Tuning a nanobody against a Streptomyces carrier domain

The starting design is a 116-residue nanobody modelled against a carrier domain-containing protein from Streptomyces. All structures and outcomes here are computed predictions, with no experiment behind them.

Target sequence: MTDHHTAPPEPTAPGRVRAVVTEEWSGALGLPRSPQLRGDEDFFEIGGNSMQAIVMLDRIGARLAVEPSVEALYLDGTLDALVEHCEDVVREEHRAGHVTGGRDTGPR

Starting nanobody: QLQLVESGGGLVQAGGSMRLSCAASGSTKGKAFGWHRQAPGKQRELVAAIVAWYSFYDDSVKGRFTISRDNTKNTVYLQMNSLKVEDTAVYYCVRRRIGGGGYFYWGQGTQVTVSS

Folding the sequences together gives this model.
Amino acid sequence: MTDHHTAPPEPTAPGRVRAVVTEEWSGALGLPRSPQLRGDEDFFEIGGNSMQAIVMLDRIGARLAVEPSVEALYLDGTLDALVEHCEDVVREEHRAGHVTGGRDTGPR
Amino acid sequence: QLQLVESGGGLVQAGGSMRLSCAASGSTKGKAFGWHRQAPGKQRELVAAIVAWYSFYDDSVKGRFTISRDNTKNTVYLQMNSLKVEDTAVYYCVRRRIGGGGYFYWGQGTQVTVSS
């Protein structure tokens, strides 16, 4: 699929991925927006459930124009790990959009 | 405290099939579950997991193994087809922890041995 209607996202400003992920994380968990979120806390350990996880990833994906991995979150669900994963996926999508324009997602 | 009890393991010929079951003492609805395995001399590795309606698999088992669950019975399953000798391992049912420390609750494990 060539997706010129979703032109490559504007190059991500420093910290934008973290800001998007943090907002959706907080929203999914029903937390107030807080500068005190710890990056080393795991989504599931602090009370997140499977449905909240899927909704969160979907919202992050829509805002970043990527598909974050459910497997990555399952294996290491810390906020820092999710941010790093999303940074990696955004970088891959930017490269793929430049060369191929395709997305490669596993089974749902 | 949550208890996860695996069953269904045993000896099977290569090319055969086996279904593992994991009975949870609490509700499975809304929880993330997986099957991990540890072969002799190797580290534990993810085999399959189910998060809400999504299922995902290690590349070595894709197309051969299927994870599923029945929330009315609080049971998670692993259907294993086209078994290979390298699938020999102790298989653990796991659940992502919600609250508290650590990442997973672990079952006791069930041995799966695939003979040629």
């Amino acid at each position: 699929m060539t997706d010129h209607h979703t032109a490559p996202p504007e190059p991500t400003a420093p910290g934008r991925v973290r800001a998007v992920v943090t907002e959706e994380w907080s929203g999914a968990l029903g937390l107030p927006r807080s500068p005190q979120l710890r990056g080393d806390e795991d989504f599931f350990e602090i009370g997140g459930n499977s449905m909240q996880a899927i909704v969160m990833l979907d919202r992050i994906g829509a805002r970043l124009a990527v598909e974050p991995s459910v497997e990555a979150l399952y294996l290491d669900g810390t906020l820092d790990a999710l941010v790093e994963h999303c940074e990696d996926v955004v970088r891959e999508e930017h490269r793929a959009g430049h060369v191929t324009g395709g997305r490669d997602t596993g089974p749902r | 405290q949550l208890q996860l009890v695996e069953s269904g393991g045993g000896l099977v010929q290569a090319g055969g099939s086996m279904r593992l079951s994991c009975a949870a003492s609490g509700s499975t609805k809304g929880k993330a579950f997986g099957w991990h395995r540890q072969a002799p001399g190797k580290q534990r590795e993810l085999v399959a997991a189910i998060v809400a309606w999504y299922s995902f698999y290690d590349d070595s088992v894709k197309g051969r193994f299927t994870i599923s669950r029945d929330n009315t019975k609080n049971t998670v399953y692993l259907q294993m087809n086209s078994l290979k000798v390298e699938d020999t391992a102790v298989y653990y049912c796991v659940r992502r922890r919600i609250g508290g420390g650590g990442y997973f609750y672990w079952g006791q494990g069930t041995q799966v041995t695939v003979s040629s």

Residues are numbered sequentially along each chain, not by an antibody scheme. The nanobody's CDR1 backbone hydrogen-bonds to target S50, while CDR2 lies against the target's helical residues I54, V70 and Y74. CDR3 reaches across to target D42, F44 and E45. Two binder framework residues, H36 and L46, join all three loops around target Y74.

1. The first change is G99L, at a CDR3 glycine whose backbone hydrogen-bonds to the backbones of target F44 and E45. The variant scores far below the start, and no reliable bound pose emerges. Glycine probably permits a close approach or a loop shape that leucine cannot match.

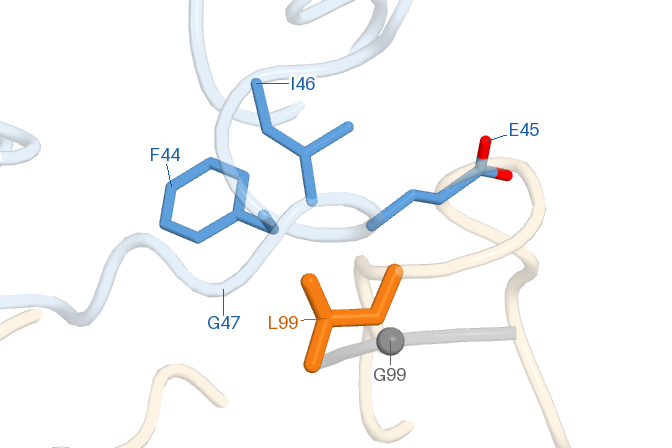
G99L overlaid on the starting pose, with the old residue gray, the new one orange and target F44, E45, I46 and G47 blue. In every panel, a dashed line is a polar contact in that particular model; the text counts only contacts that most of the models share.

2. R96S replaces a CDR3 arginine that forms a salt bridge with target D42, rests against F44 and Y74, and hydrogen-bonds to the backbones of L73 and Y74. Predicted affinity falls steeply, and the binder's placement becomes uncertain. Serine likely lacks both the reach and the charge to tie these residues together.

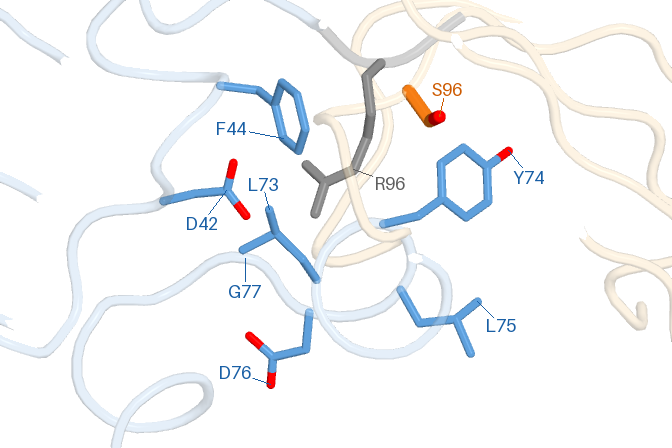
R96S overlaid on the starting pose, near target D42, F44, L73 and Y74.

3. G30I/S55Y alters a CDR1 glycine whose backbone bonds to target S50, along with a CDR2 serine that has no steady target contact. The pair scores far below the start and yields no trustworthy pose. A branched isoleucine may strain CDR1, but either change could be responsible.

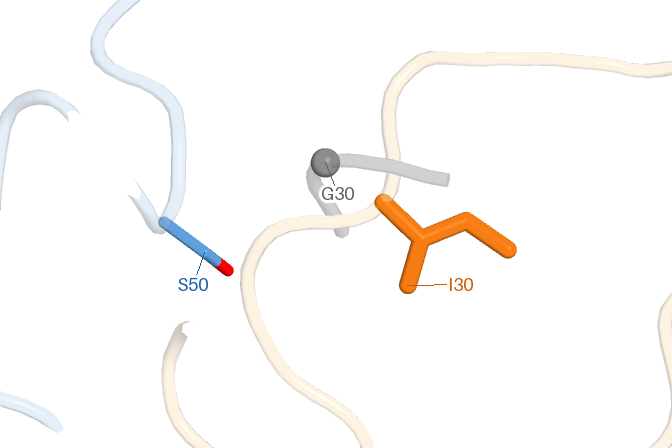
G30I overlaid on the starting pose, beside target S50.

4. A49L enlarges a CDR2 alanine that sits against target Y74. Predicted affinity falls sharply. The pose is too uncertain to assign contacts, though a plausible reading is that the space beside the tyrosine suits a methyl group better than a leucine.

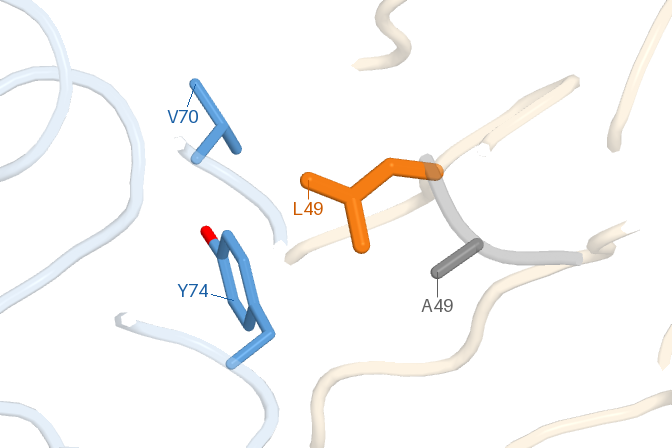
A49L with target V70 and Y74.

5. Y103K swaps out a CDR3 tyrosine that lies against target D42 and E45 and bonds to E45 through its backbone. This variant scores far above the start and becomes the running best. K103 forms salt bridges with target D42 and D76. A positive charge seems to suit this acidic patch well enough to outweigh several lost contacts, including the hydrogen bond from binder G102 to target E45.

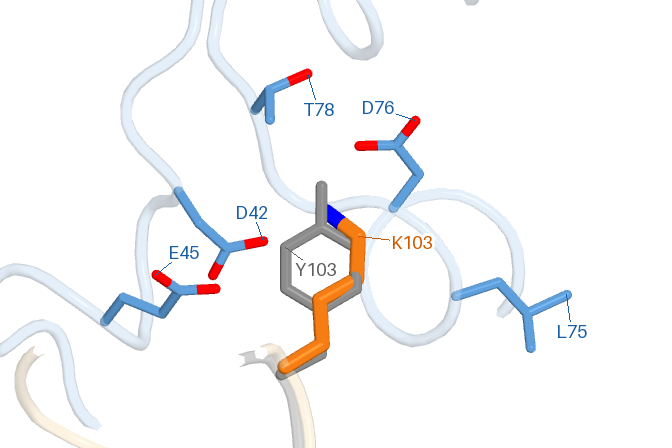
Y103K among target D42, E45, L75, D76 and T78.

6. With K103 carried forward, A49E puts an acid in place of the alanine touching target Y74. The result scores far below the running best, with no dependable pose. Glutamate probably adds too much bulk, and burying its charge near target E71 could cost more.

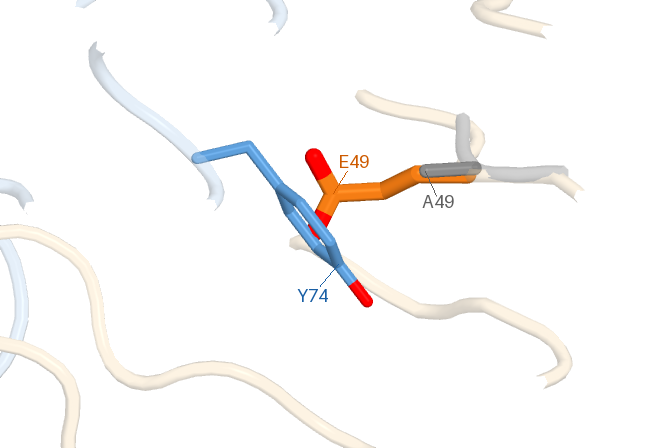
A49E overlaid on the earlier design's pose, next to target Y74.

7. W53K replaces a CDR2 tryptophan that, in the running best, covers target M51 and I54. Predicted affinity falls a long way. The lysine finds no steady partner, and a few contacts gained elsewhere do not compensate. These nonpolar target side chains appear to prefer a broad ring to a flexible, charged chain.

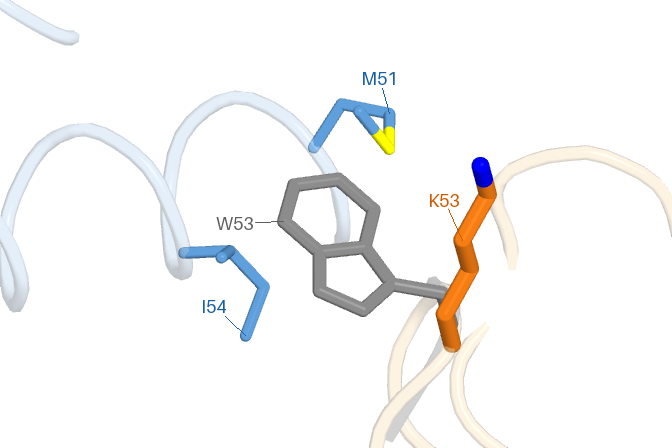
W53K with target M51 and I54.

8. F33I/I98R changes two marginal contacts: F33 in CDR1 grazes target Y74, and I98 in CDR3 brushes target F44, E45 and G47. Predicted affinity rises, and both changes join the running best. I33 has no steady target contact, R98 rests on target G47, and binder A32 gains contact with target F44 and Y74. A smaller residue 33 may let CDR1 settle, or arginine may suit the acidic surroundings, but this round cannot separate the two.

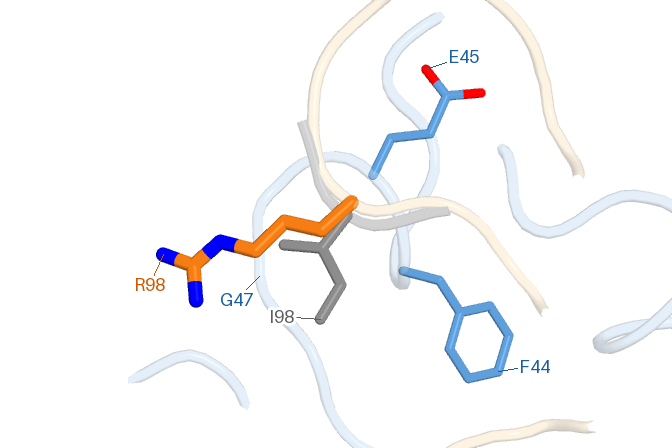
I98R beside target F44, E45 and G47.

9. A49L is now tried on the updated running best, where the alanine still meets target Y74. It scores below that design and is dropped. Leucine reaches target E71 and Y74, but binder L46, V51 and F56 lose their contacts with target E71, Y74 and V70, respectively. The larger residue seems to make room by displacing its neighbours.

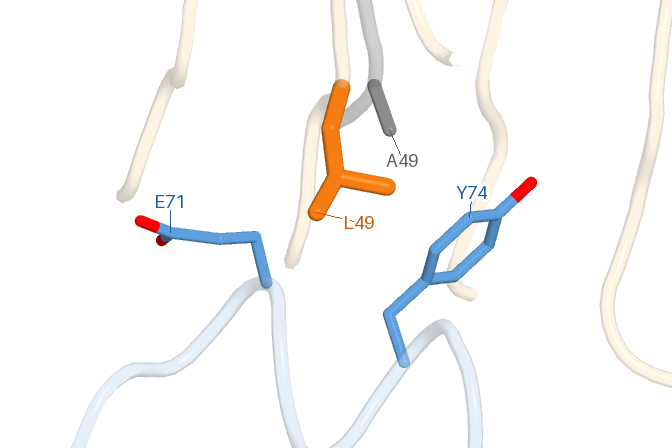
A49L with target E71 and Y74.

10. G30D adds a side chain to the CDR1 glycine that holds target S50 through backbone hydrogen bonds. The variant scores above the running best and takes its place. D30 keeps those bonds and adds contact with target N49, although binder K31 and A32 lose their backbone bonds to S50. The added packing may explain the gain, and aspartate is often favourable near the start of a helix, where S50 sits.

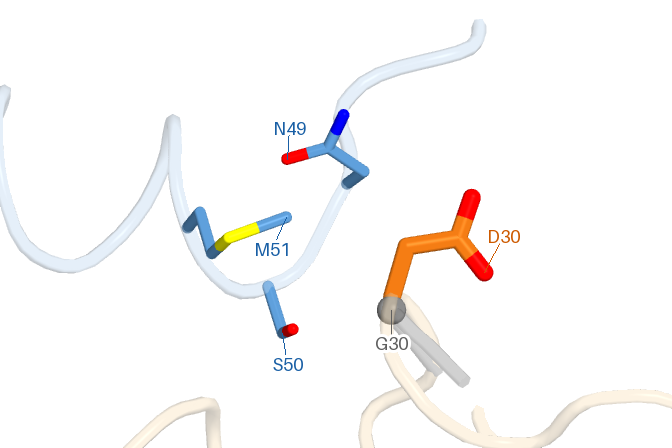
G30D with target N49, S50 and M51.

11. D30N/A52N neutralises the aspartate beside target N49 and S50 and enlarges a CDR2 alanine touching target S50 and M51. Predicted affinity falls heavily. N30 keeps the aspartate's contacts, and N52 adds hydrogen bonds to S50 and the M51 backbone, yet binder H36 and V51 stop packing against target Y74. Looser packing there or the missing charge could be the cause, and neither change is tested alone.

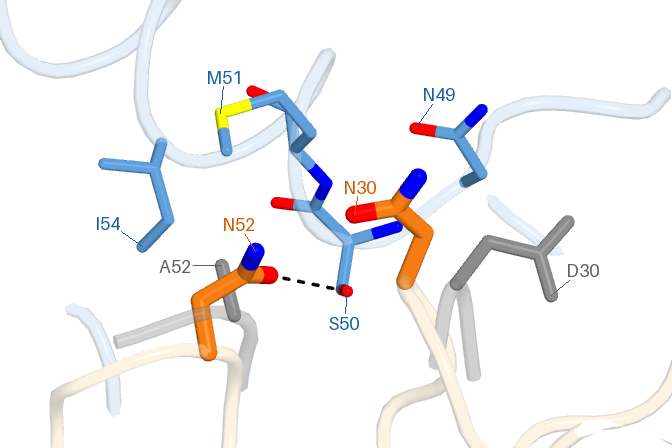
D30N/A52N with target N49, S50, M51 and I54.

12. G102A/F104T alters a CDR3 glycine that skims target E45 and a phenylalanine that leans on target Y74. The pair scores far below the running best. Neither new residue holds a steady target contact, and binder H36 and V51 again lose their packing against Y74. Removing the aromatic ring is the likelier cause, though the alanine may also distort the loop.

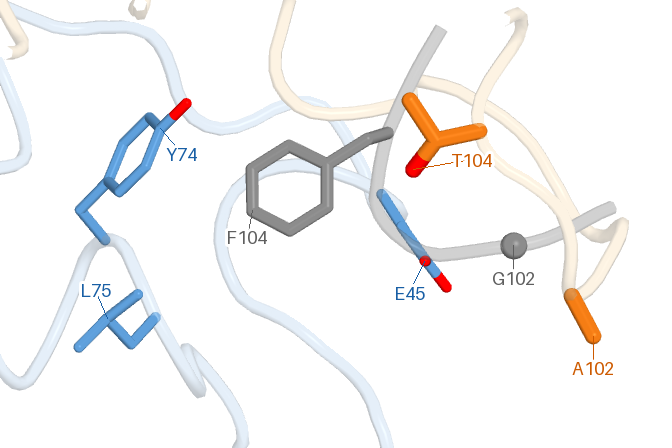
G102A/F104T with target E45, Y74 and L75.

13. F56Y adds a hydroxyl to a CDR2 ring that spans target V70, E71 and Y74. Predicted affinity falls steeply. Y56 retains only E71, and binder V51 loses Y74, while new contacts from binder G34 and F104 fail to make up the difference. The polar group probably fits poorly here and shifts the ring off its nonpolar seat.

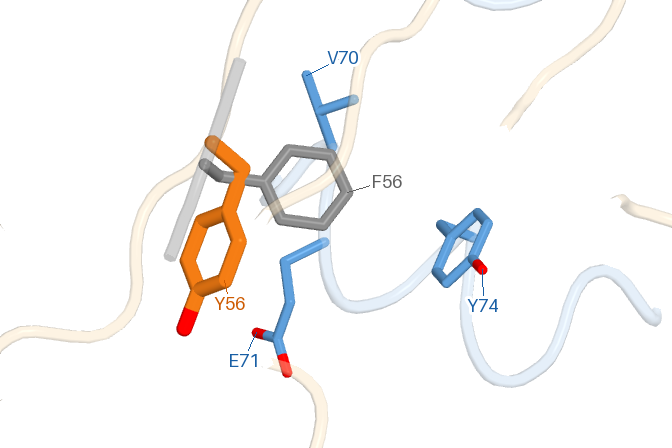
F56Y with target V70, E71 and Y74.

14. K29F replaces a CDR1 lysine that only just reaches target S50. Predicted affinity is essentially unchanged, so the running best keeps K29. The phenylalanine merely grazes target S50 and M51, suggesting that this position is too peripheral for the swap to matter.

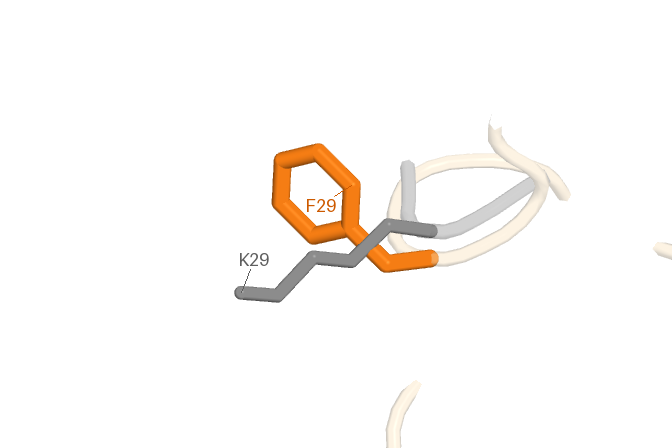
K29F, with no target residue near enough to be drawn.

15. V51Y puts a large ring in place of a CDR2 valine nestled among target S50, I54, V70 and Y74. It scores far below the running best. Tyrosine keeps those partners and adds target F44 and A53, but binder A32 loses F44 and binder A52 loses M51. The longer list of neighbours probably reflects crowding at a site that valine already fills.

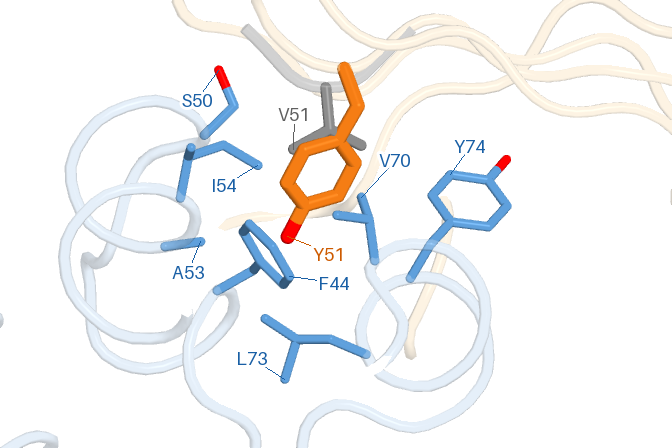
V51Y among target F44, S50, A53, I54, V70 and Y74.

16. A32I enlarges the CDR1 alanine lying against target F44 and Y74. Predicted affinity falls. Isoleucine keeps both contacts and also touches target S50, but binder D30 loses its hydrogen bonds to S50 and its contact with N49. The extra bulk seems to lever that part of the loop away from the target.

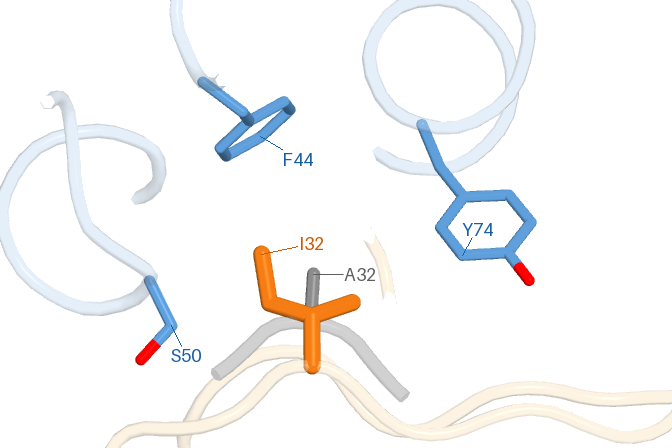
A32I with target F44, S50 and Y74.

17. D30I/R98H replaces the aspartate at target N49 and S50 together with the arginine on target G47. The variant scores far below the running best. I30 keeps only the backbone-to-backbone bond with S50, while H98 still touches G47. The lost contacts point toward position 30, but histidine also gives up most of the positive charge at 98, so the cause remains open.

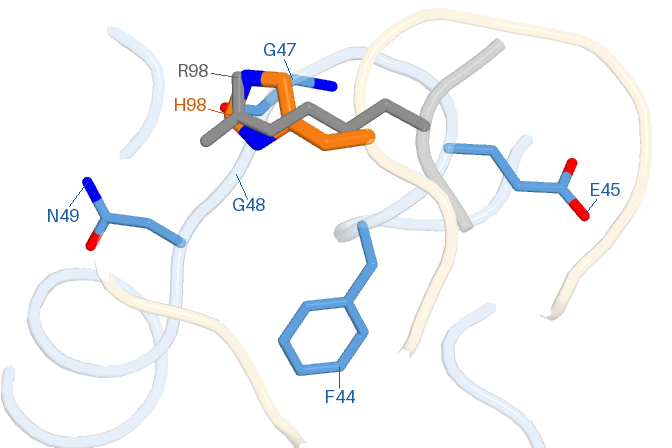
R98H with target F44, E45, G47, G48 and N49.

18. R98K exchanges the CDR3 arginine on target G47 for another long, basic residue. It scores about level with the running best, and R98 stays. Lysine makes the same contact, which suggests that arginine's particular head group is not required.

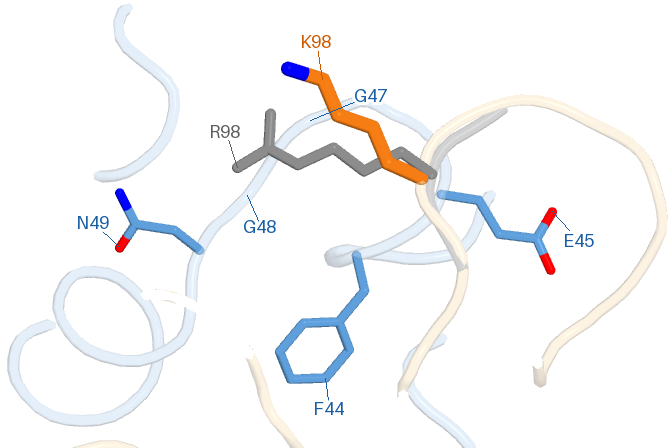
R98K with target F44, E45, G47, G48 and N49.

The best design overall is the one from round 10, carrying G30D/F33I/I98R/Y103K. It scores far above the start, and its interface is predicted with confidence.

Final nanobody: QLQLVESGGGLVQAGGSMRLSCAASGSTKDKAIGWHRQAPGKQRELVAAIVAWYSFYDDSVKGRFTISRDNTKNTVYLQMNSLKVEDTAVYYCVRRRRGGGGKFYWGQGTQVTVSS

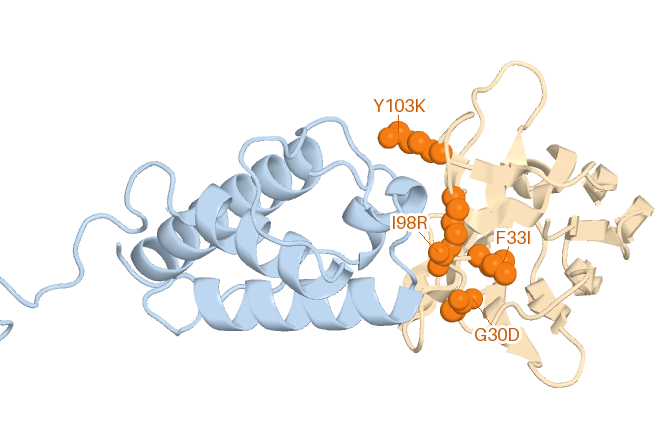
The final complex, with the target pale blue, the binder pale orange and the side chains that differ from the start shown as orange spheres.

Against this target, the predictions favor a binder that encloses Y74 closely and brings positive charge to the nearby acids. Binder H36, L46, F56 and F104 line the tyrosine's site, with small residues at A32, A49 and V51, while W53 and Y54 offer aromatic surface to target I54. In CDR3, R96 pairs with target D42, and K103 bridges target D42 and D76, the largest predicted gain from a single change. Arginine and lysine serve about equally at 98. Backbone hydrogen bonds secure the edges, with glycine favored at 99 against target E45 and aspartate at 30 against target S50.

The predictions disfavor extra bulk at binder positions 32, 49, 51 and 99, a hydroxyl on F56, serine in place of R96 and lysine in place of W53. Added contacts are a poor guide by themselves, since several lower-scoring variants gain them while loosening the modelled fit around target Y74 or S50.